Substitutions in a minibinder against D-aminoacyl-tRNA deacylase

The target was a bacterial D-aminoacyl-tRNA deacylase from the Terrabacteria group, an enzyme that removes D-amino acids from mischarged tRNAs. The site comprised a beta strand, the largely hydrophobic surface beside it and the surrounding loops. All structures and outcomes here were computed from a structural model, so they are plausible but have not been checked by experiment.

Target sequence: MRALVQRVNCAQVFIDDDTDKTLAGIISGEPNRAIEKGIVVLLGVGHNDREEDAHRLWRKISSLRIFEDDTHKTNLSLAEVNAQALIVSQFTLFADVSHGRRPSFARSASQEQALSLYRFFCKQVIDTLPSAAFGEFGADMRIALENDGPFTIWIDTDEL

Starting binder, 63 residues: GKSTRSYRQEIYITIPEESKSDLLLFIKIFGKNPELELYVLHVEFKGEKYYILIIRSTTIFEN

In silico complex, binder last:
Amino acid sequence: MRALVQRVNCAQVFIDDDTDKTLAGIISGEPNRAIEKGIVVLLGVGHNDREEDAHRLWRKISSLRIFEDDTHKTNLSLAEVNAQALIVSQFTLFADVSHGRRPSFARSASQEQALSLYRFFCKQVIDTLPSAAFGEFGADMRIALENDGPFTIWIDTDEL
Amino acid sequence: GKSTRSYRQEIYITIPEESKSDLLLFIKIFGKNPELELYVLHVEFKGEKYYILIIRSTTIFEN
């Protein structure tokens, strides 16, 4: 399971179309669509991924020491600074272009598998970070964010 | 099935000039995918310089 994690000053997702509520039963009511200081997580689900990969991924992300303490050192995690997270599905994280110019998605999950593991990942997030915000799986989305860098981190659970 | 669904995403990232390493990482990850459109603007606002990275994608599901 892959994530591109970016530290942000703020972020928001705009959802333009009528899609099914893919986080029904995971999030009570309408999900939050905006955050202040925190992270944006672009989530990619691979064809070999399982619930344990989602659990390991969130545990890794939530423990990243990328927030400044009172001495301006990056010693603090999300929970320690009460920061937020915006979770957005991004299938292109499993694009493989190593074999010519056509992208290969042979390592990507099916839509059904990707939705199931996306829901499981978001459950891990909301259970540990109630202020989290979410995109909508399979919706047309626009995401705006202000990078608070340099903190953009690539994580692949196959490399953990 | 008979249905094809497409999902569009547009990501607008404002990056301070001093954080150019983050821009380069996004380009490295997404820049080789011909199904993605990447646009980079170098702008100045109130005396500060920024990059605006725009990533446009379409994901297609077939049953």

At the start, binder residues 8 to 14 paired as a strand with target residues 141 to 147. The binder's helix laid D22, L25, F26, I29 and F30 on the neighboring surface, and its third strand reached target F91. Every substitution below was in the binder, and each design was built on and compared with the working design, meaning the best one so far.

Y7A/R8M was predicted to strengthen binding and became the working design. In the first strand, alanine kept the tyrosine's contact with target G138 but gave up A139, while methionine preserved the backbone hydrogen bonds to target D140 and M141. Elsewhere, binder R5 and F61 gained contacts with target G138, and binder I60 bonded to target Q111. The smaller residue may have let this end settle closer.

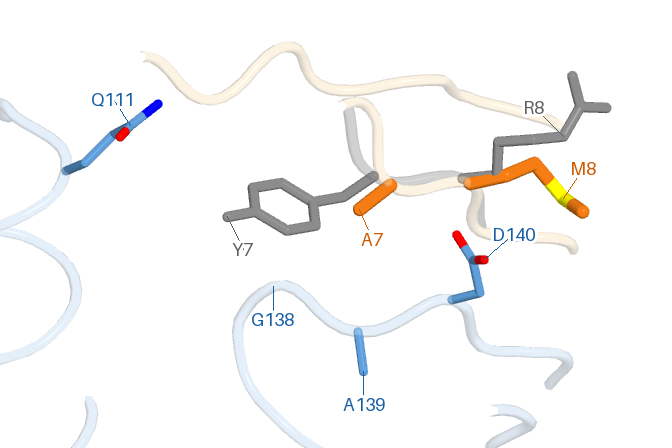
Y7A and R8M near target Q111, G138, A139 and D140, with old side chains in gray, new ones in orange and target residues in blue. Only one of the repeated predictions is pictured each time, with dashes for its possible hydrogen bonds; the discussion ignores those that don't recur across predictions.

I15Y/P34R was predicted to weaken binding sharply. Binder I15 had rested against target N147, and loop residue P34 against target R101 and P103. The variant could not be placed reliably, so crowding by tyrosine and repulsion between arginines were only possible explanations.

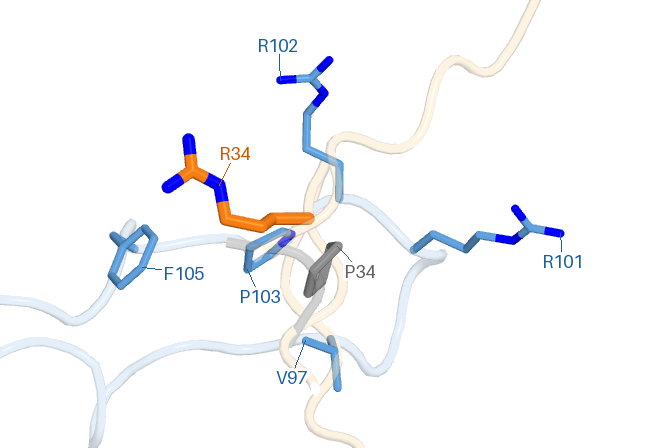
P34R overlaid on the earlier design's pose, near target R101, R102 and P103.

With R5P/E62L, binding was predicted to weaken greatly. Binder R5 lost its hydrogen bond to the backbone of target G138, and position 62 traded a backbone bond to target Q111 for packing on F105. The binder's P34 and E35 also left target P103. Proline, which lacks an amide hydrogen, may have suited the strand poorly.

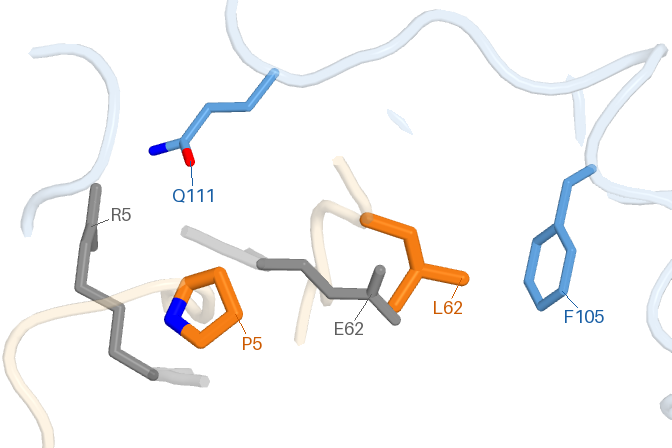
R5P and E62L with target F105 and Q111, the old binder overlaid on the new pose.

T14K/I15K/F26N/L36I was predicted to weaken binding severely, leaving no dependable model of the complex. Binder T14 and I15 had met target L145 and N147, and L36 had touched target T92. F26 had covered target L4, Q6 and T152, so a small polar asparagine there plausibly cost hydrophobic packing, though its share could not be separated.

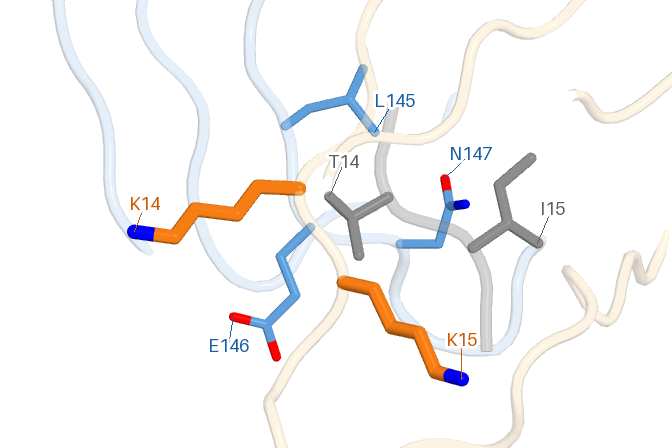
T14K and I15K beside target L145, E146 and N147.

For E10M/I60S, the prediction was much weaker binding. Binder E10 had paired with target M141 and I143 and leaned on R142, while I60 had bonded through its backbone to target Q111. Losing an acid beside an arginine may have mattered, but the variant's placement was too uncertain to tell.

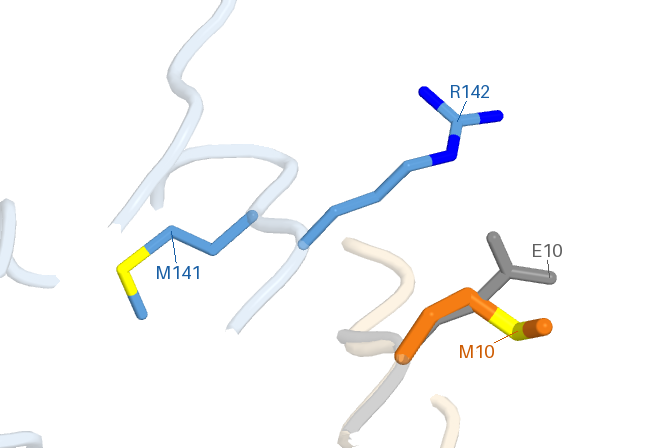
E10M next to target M141 and R142.

Q9M/E62L was predicted to weaken binding. In the first strand, Q9 had hydrogen-bonded to target Q90 and the backbone of S89. Methionine instead packed against target V88, Q90 and I143, and L62 made no lasting contact in place of the bond to target Q111. The greasy packing apparently did not repay the lost polar bonds.

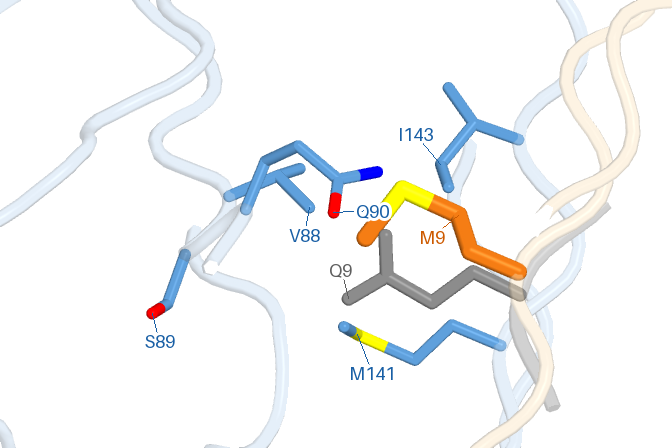
Q9M among target V88, S89, Q90, M141 and I143.

I13V/I29T was also expected to weaken binding. Valine still touched target L145, but threonine in the helix kept only target W154, where isoleucine had reached L4 too. Both substitutions removed nonpolar bulk, which probably loosened the fit.

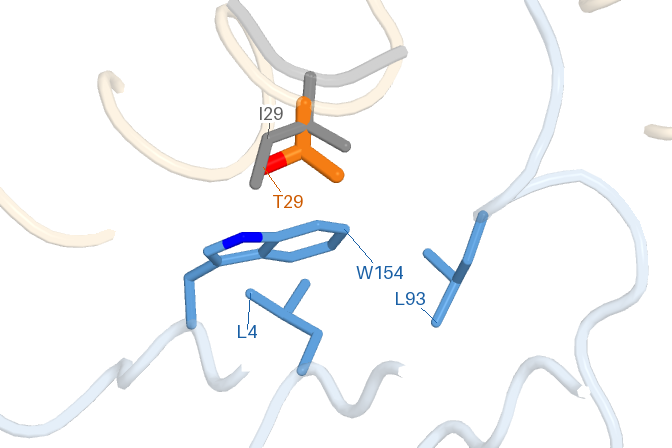
I29T near target L4, L93 and W154.

I13T/T59I weakened predicted binding by a wide margin. Binder I13 had lain against target L145 and T59 against target F91, and no trustworthy arrangement emerged for the variant. A hydroxyl facing leucine was a reasonable suspect, although T59I could have contributed.

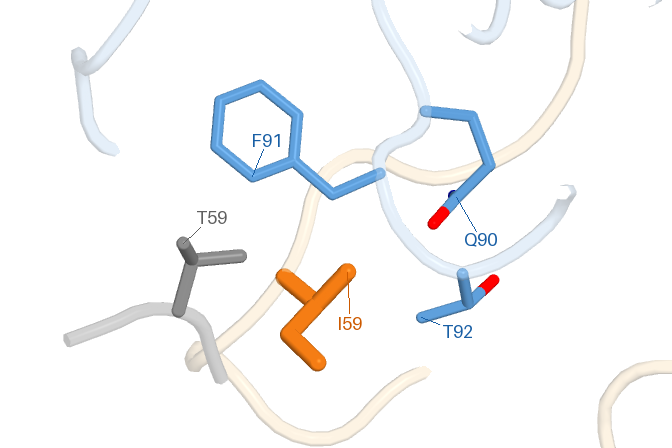
T59I superimposed on the earlier design's pose, with target Q90, F91 and T92.

F26L/P34D was predicted to strengthen binding, and both substitutions were carried forward. Leucine met the same target residues as phenylalanine, L4, Q6 and T152, while D34 gave up the proline's contacts with target R101 and P103. Leucine may have fitted better beneath the helix, but the contacts alone did not explain the gain.

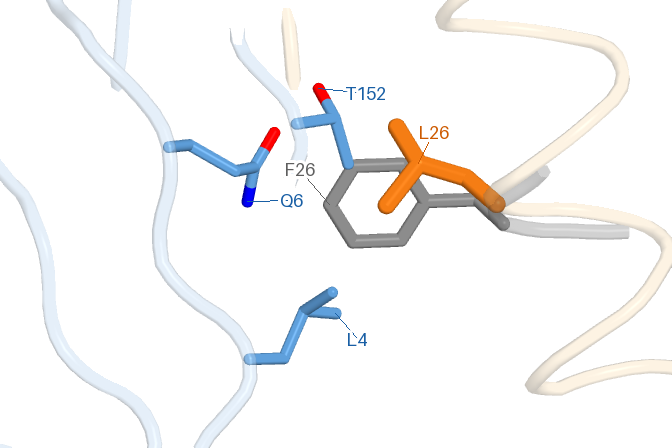
F26L against target L4, Q6 and T152.

D22N/F61Y was predicted to weaken binding substantially. In the helix, D22 had hydrogen-bonded to the backbone of target F151 and T152 and to the T152 side chain, whereas asparagine only grazed the adjoining loop. Y61 lost target F91, and binder L26 slipped off target L4 and Q6. A carboxylate accepts bonds well from backbone amides and hydroxyls, so its loss may have unseated the helix.

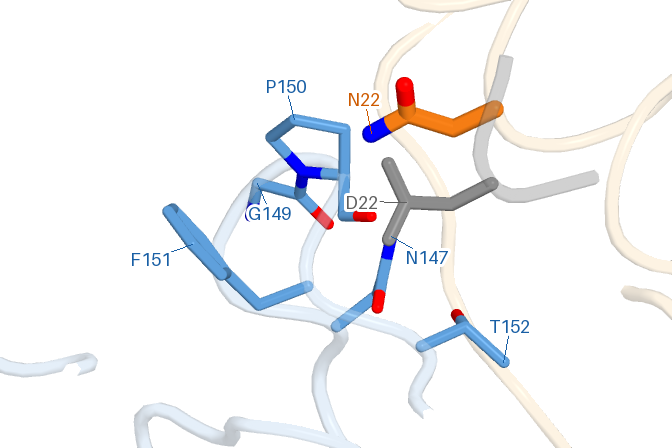
D22N beside target N147, G149, P150, F151 and T152.

M8R/S19F/D34P/L36V strengthened predicted binding and became the working design. Serine in the binder's loop had scarcely reached the target, but F19 lay across target D148, G149 and P150, where glycine and proline could offer a ring a flat surface. Positions 8 and 34 returned to their starting residues with no change in contacts, V36 stayed on target T92, and binder F30 added target L42. The new ring was the most visible difference, but it was not tested alone.

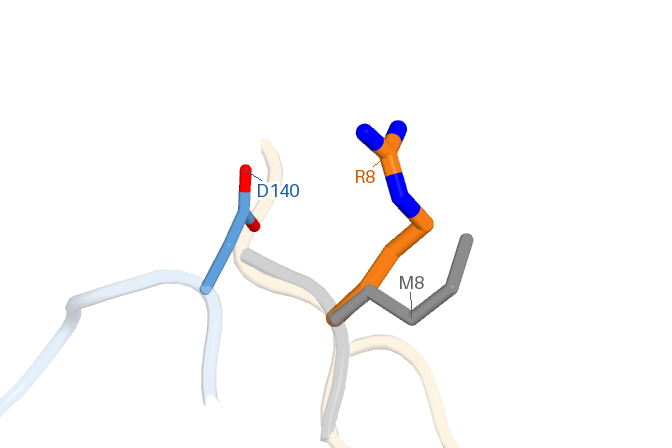
M8R next to target D140.

With F19T/L26Y/P34M/F61S, binding was expected to weaken markedly. T19 retained only target G149, and S61 abandoned the patch formed by target F91, Q111, F137 and G138. Y26 added a hydrogen bond to target Q6 and M34 reached target V97, but these gains seemingly could not offset the lost aromatic packing.

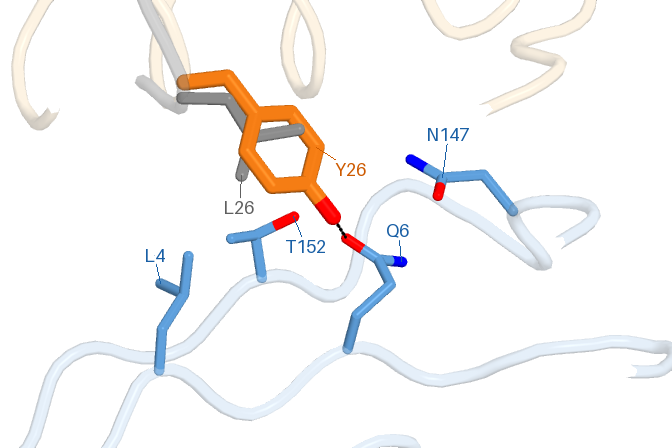
L26Y with target L4, Q6, N147 and T152.

R5K/I11V/F30Y/E35P was predicted to weaken binding greatly, and its bound position was unresolved. Binder R5 had bonded to target G138, and E35 had only brushed target R102. I11 had sat on target L42 and I143, and F30 on target L4, L42, Q90 and L93. Shortening one and adding a hydroxyl to the other may have disturbed this hydrophobic cluster.

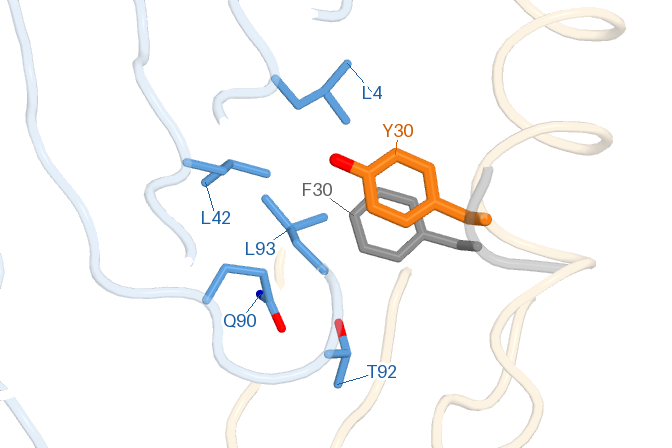
F30Y placed on the earlier design's pose, among target L4, L42, Q90, T92 and L93.

E18K/F19N/E48K/I60T left predicted binding about the same and was not kept. Binder positions 18, 48 and 60 had no persistent target contact before or after. N19 touched target G149 and hydrogen-bonded to N147, as binder D22 now did too, perhaps compensating for the missing ring.

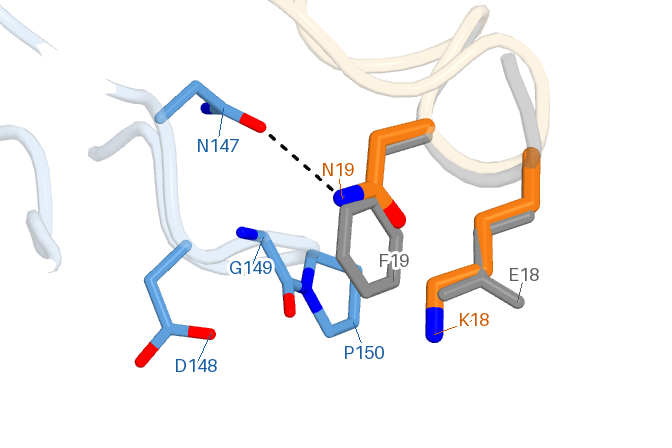
E18K and F19N near target N147, D148, G149 and P150.

R5Y/E10T/I11W/D22Y was predicted to weaken binding drastically, with no credible pose to inspect. Binder R5 had bonded to target G138, E10 and I11 had lined the target's strand, and D22 had gripped target F151 and T152. Large rings at 11 and 22 probably did not fit these close quarters.

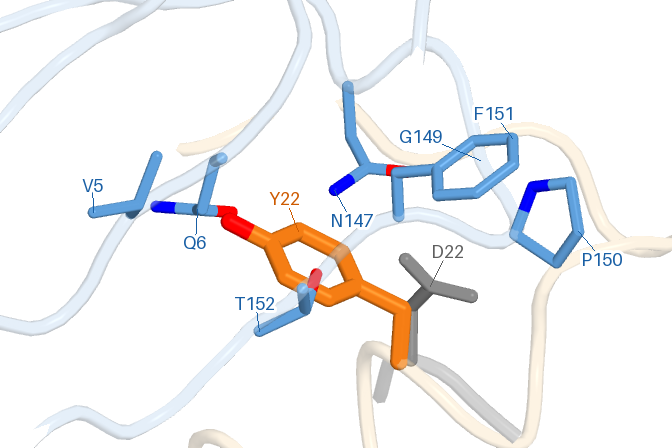
D22Y overlaid on the earlier design's pose, near target Q6, N147, P150, F151 and T152.

F19N/E35D made little difference to predicted binding, so the working design stood. Asparagine again exchanged packing on target D148 and P150 for a hydrogen bond to N147. Binder position 35 merely shifted a glancing contact from target R102 to V97.

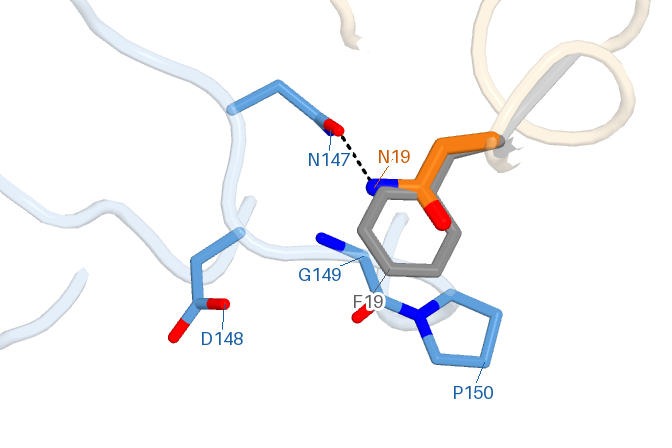
F19N beside target N147, D148, G149 and P150.

E10R/F19K was predicted to weaken binding. R10 kept the strand pairing and formed a salt bridge with target D20, but it also lay against the like-charged target R142. K19 held only target G149, without the hydrogen bond asparagine had offered, and binder I29 lost target L4. Either substitution could have been responsible.

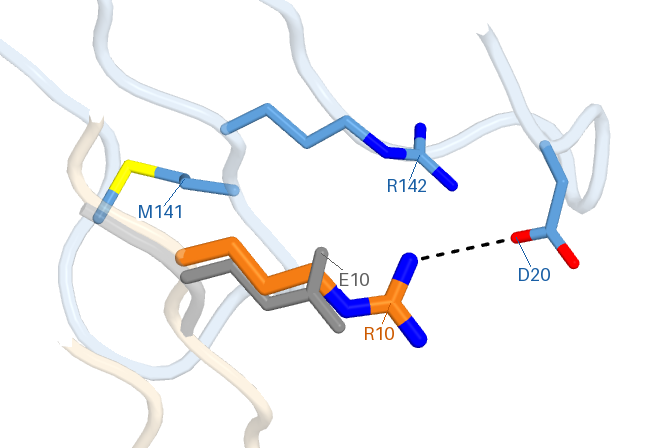
E10R with target D20, M141 and R142.

The best design overall was the one produced by M8R/S19F/D34P/L36V. It differed from the start by Y7A/S19F/F26L/L36V and was predicted to bind far more strongly.

Final sequence: GKSTRSARQEIYITIPEEFKSDLLLLIKIFGKNPEVELYVLHVEFKGEKYYILIIRSTTIFEN

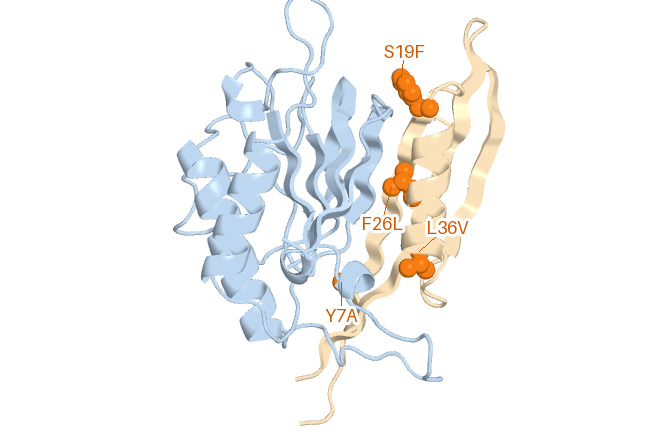
The whole final complex, with the target in pale blue, the binder in pale orange and side chains that differ from the start as orange spheres.

Because substitutions always came in groups, the preferences at single positions are inferences. The predictions favored a binder strand paired along target M141 to N147, with a hydrogen-bonding glutamine at 9, glutamate at 10 and isoleucines at 11, 13 and 15. In the binder's helix they favored aspartate at 22 to engage target F151 and T152, with nonpolar L26, I29 and F30 around target L4. At one end of the interface, they favored binder R5, a small residue at 7 and phenylalanine at 61 around target G138. At the other, binder position 19 did comparably well with phenylalanine for packing or asparagine for hydrogen bonding.

Designs fared worse in the predictions when they trimmed the contacting isoleucines, put polar groups on the hydrophobic face, replaced binder R5, Q9 or D22, or brought large rings into positions 11 and 15. Charge changes were tolerated at binder positions 18 and 48, which made no lasting contact with the target.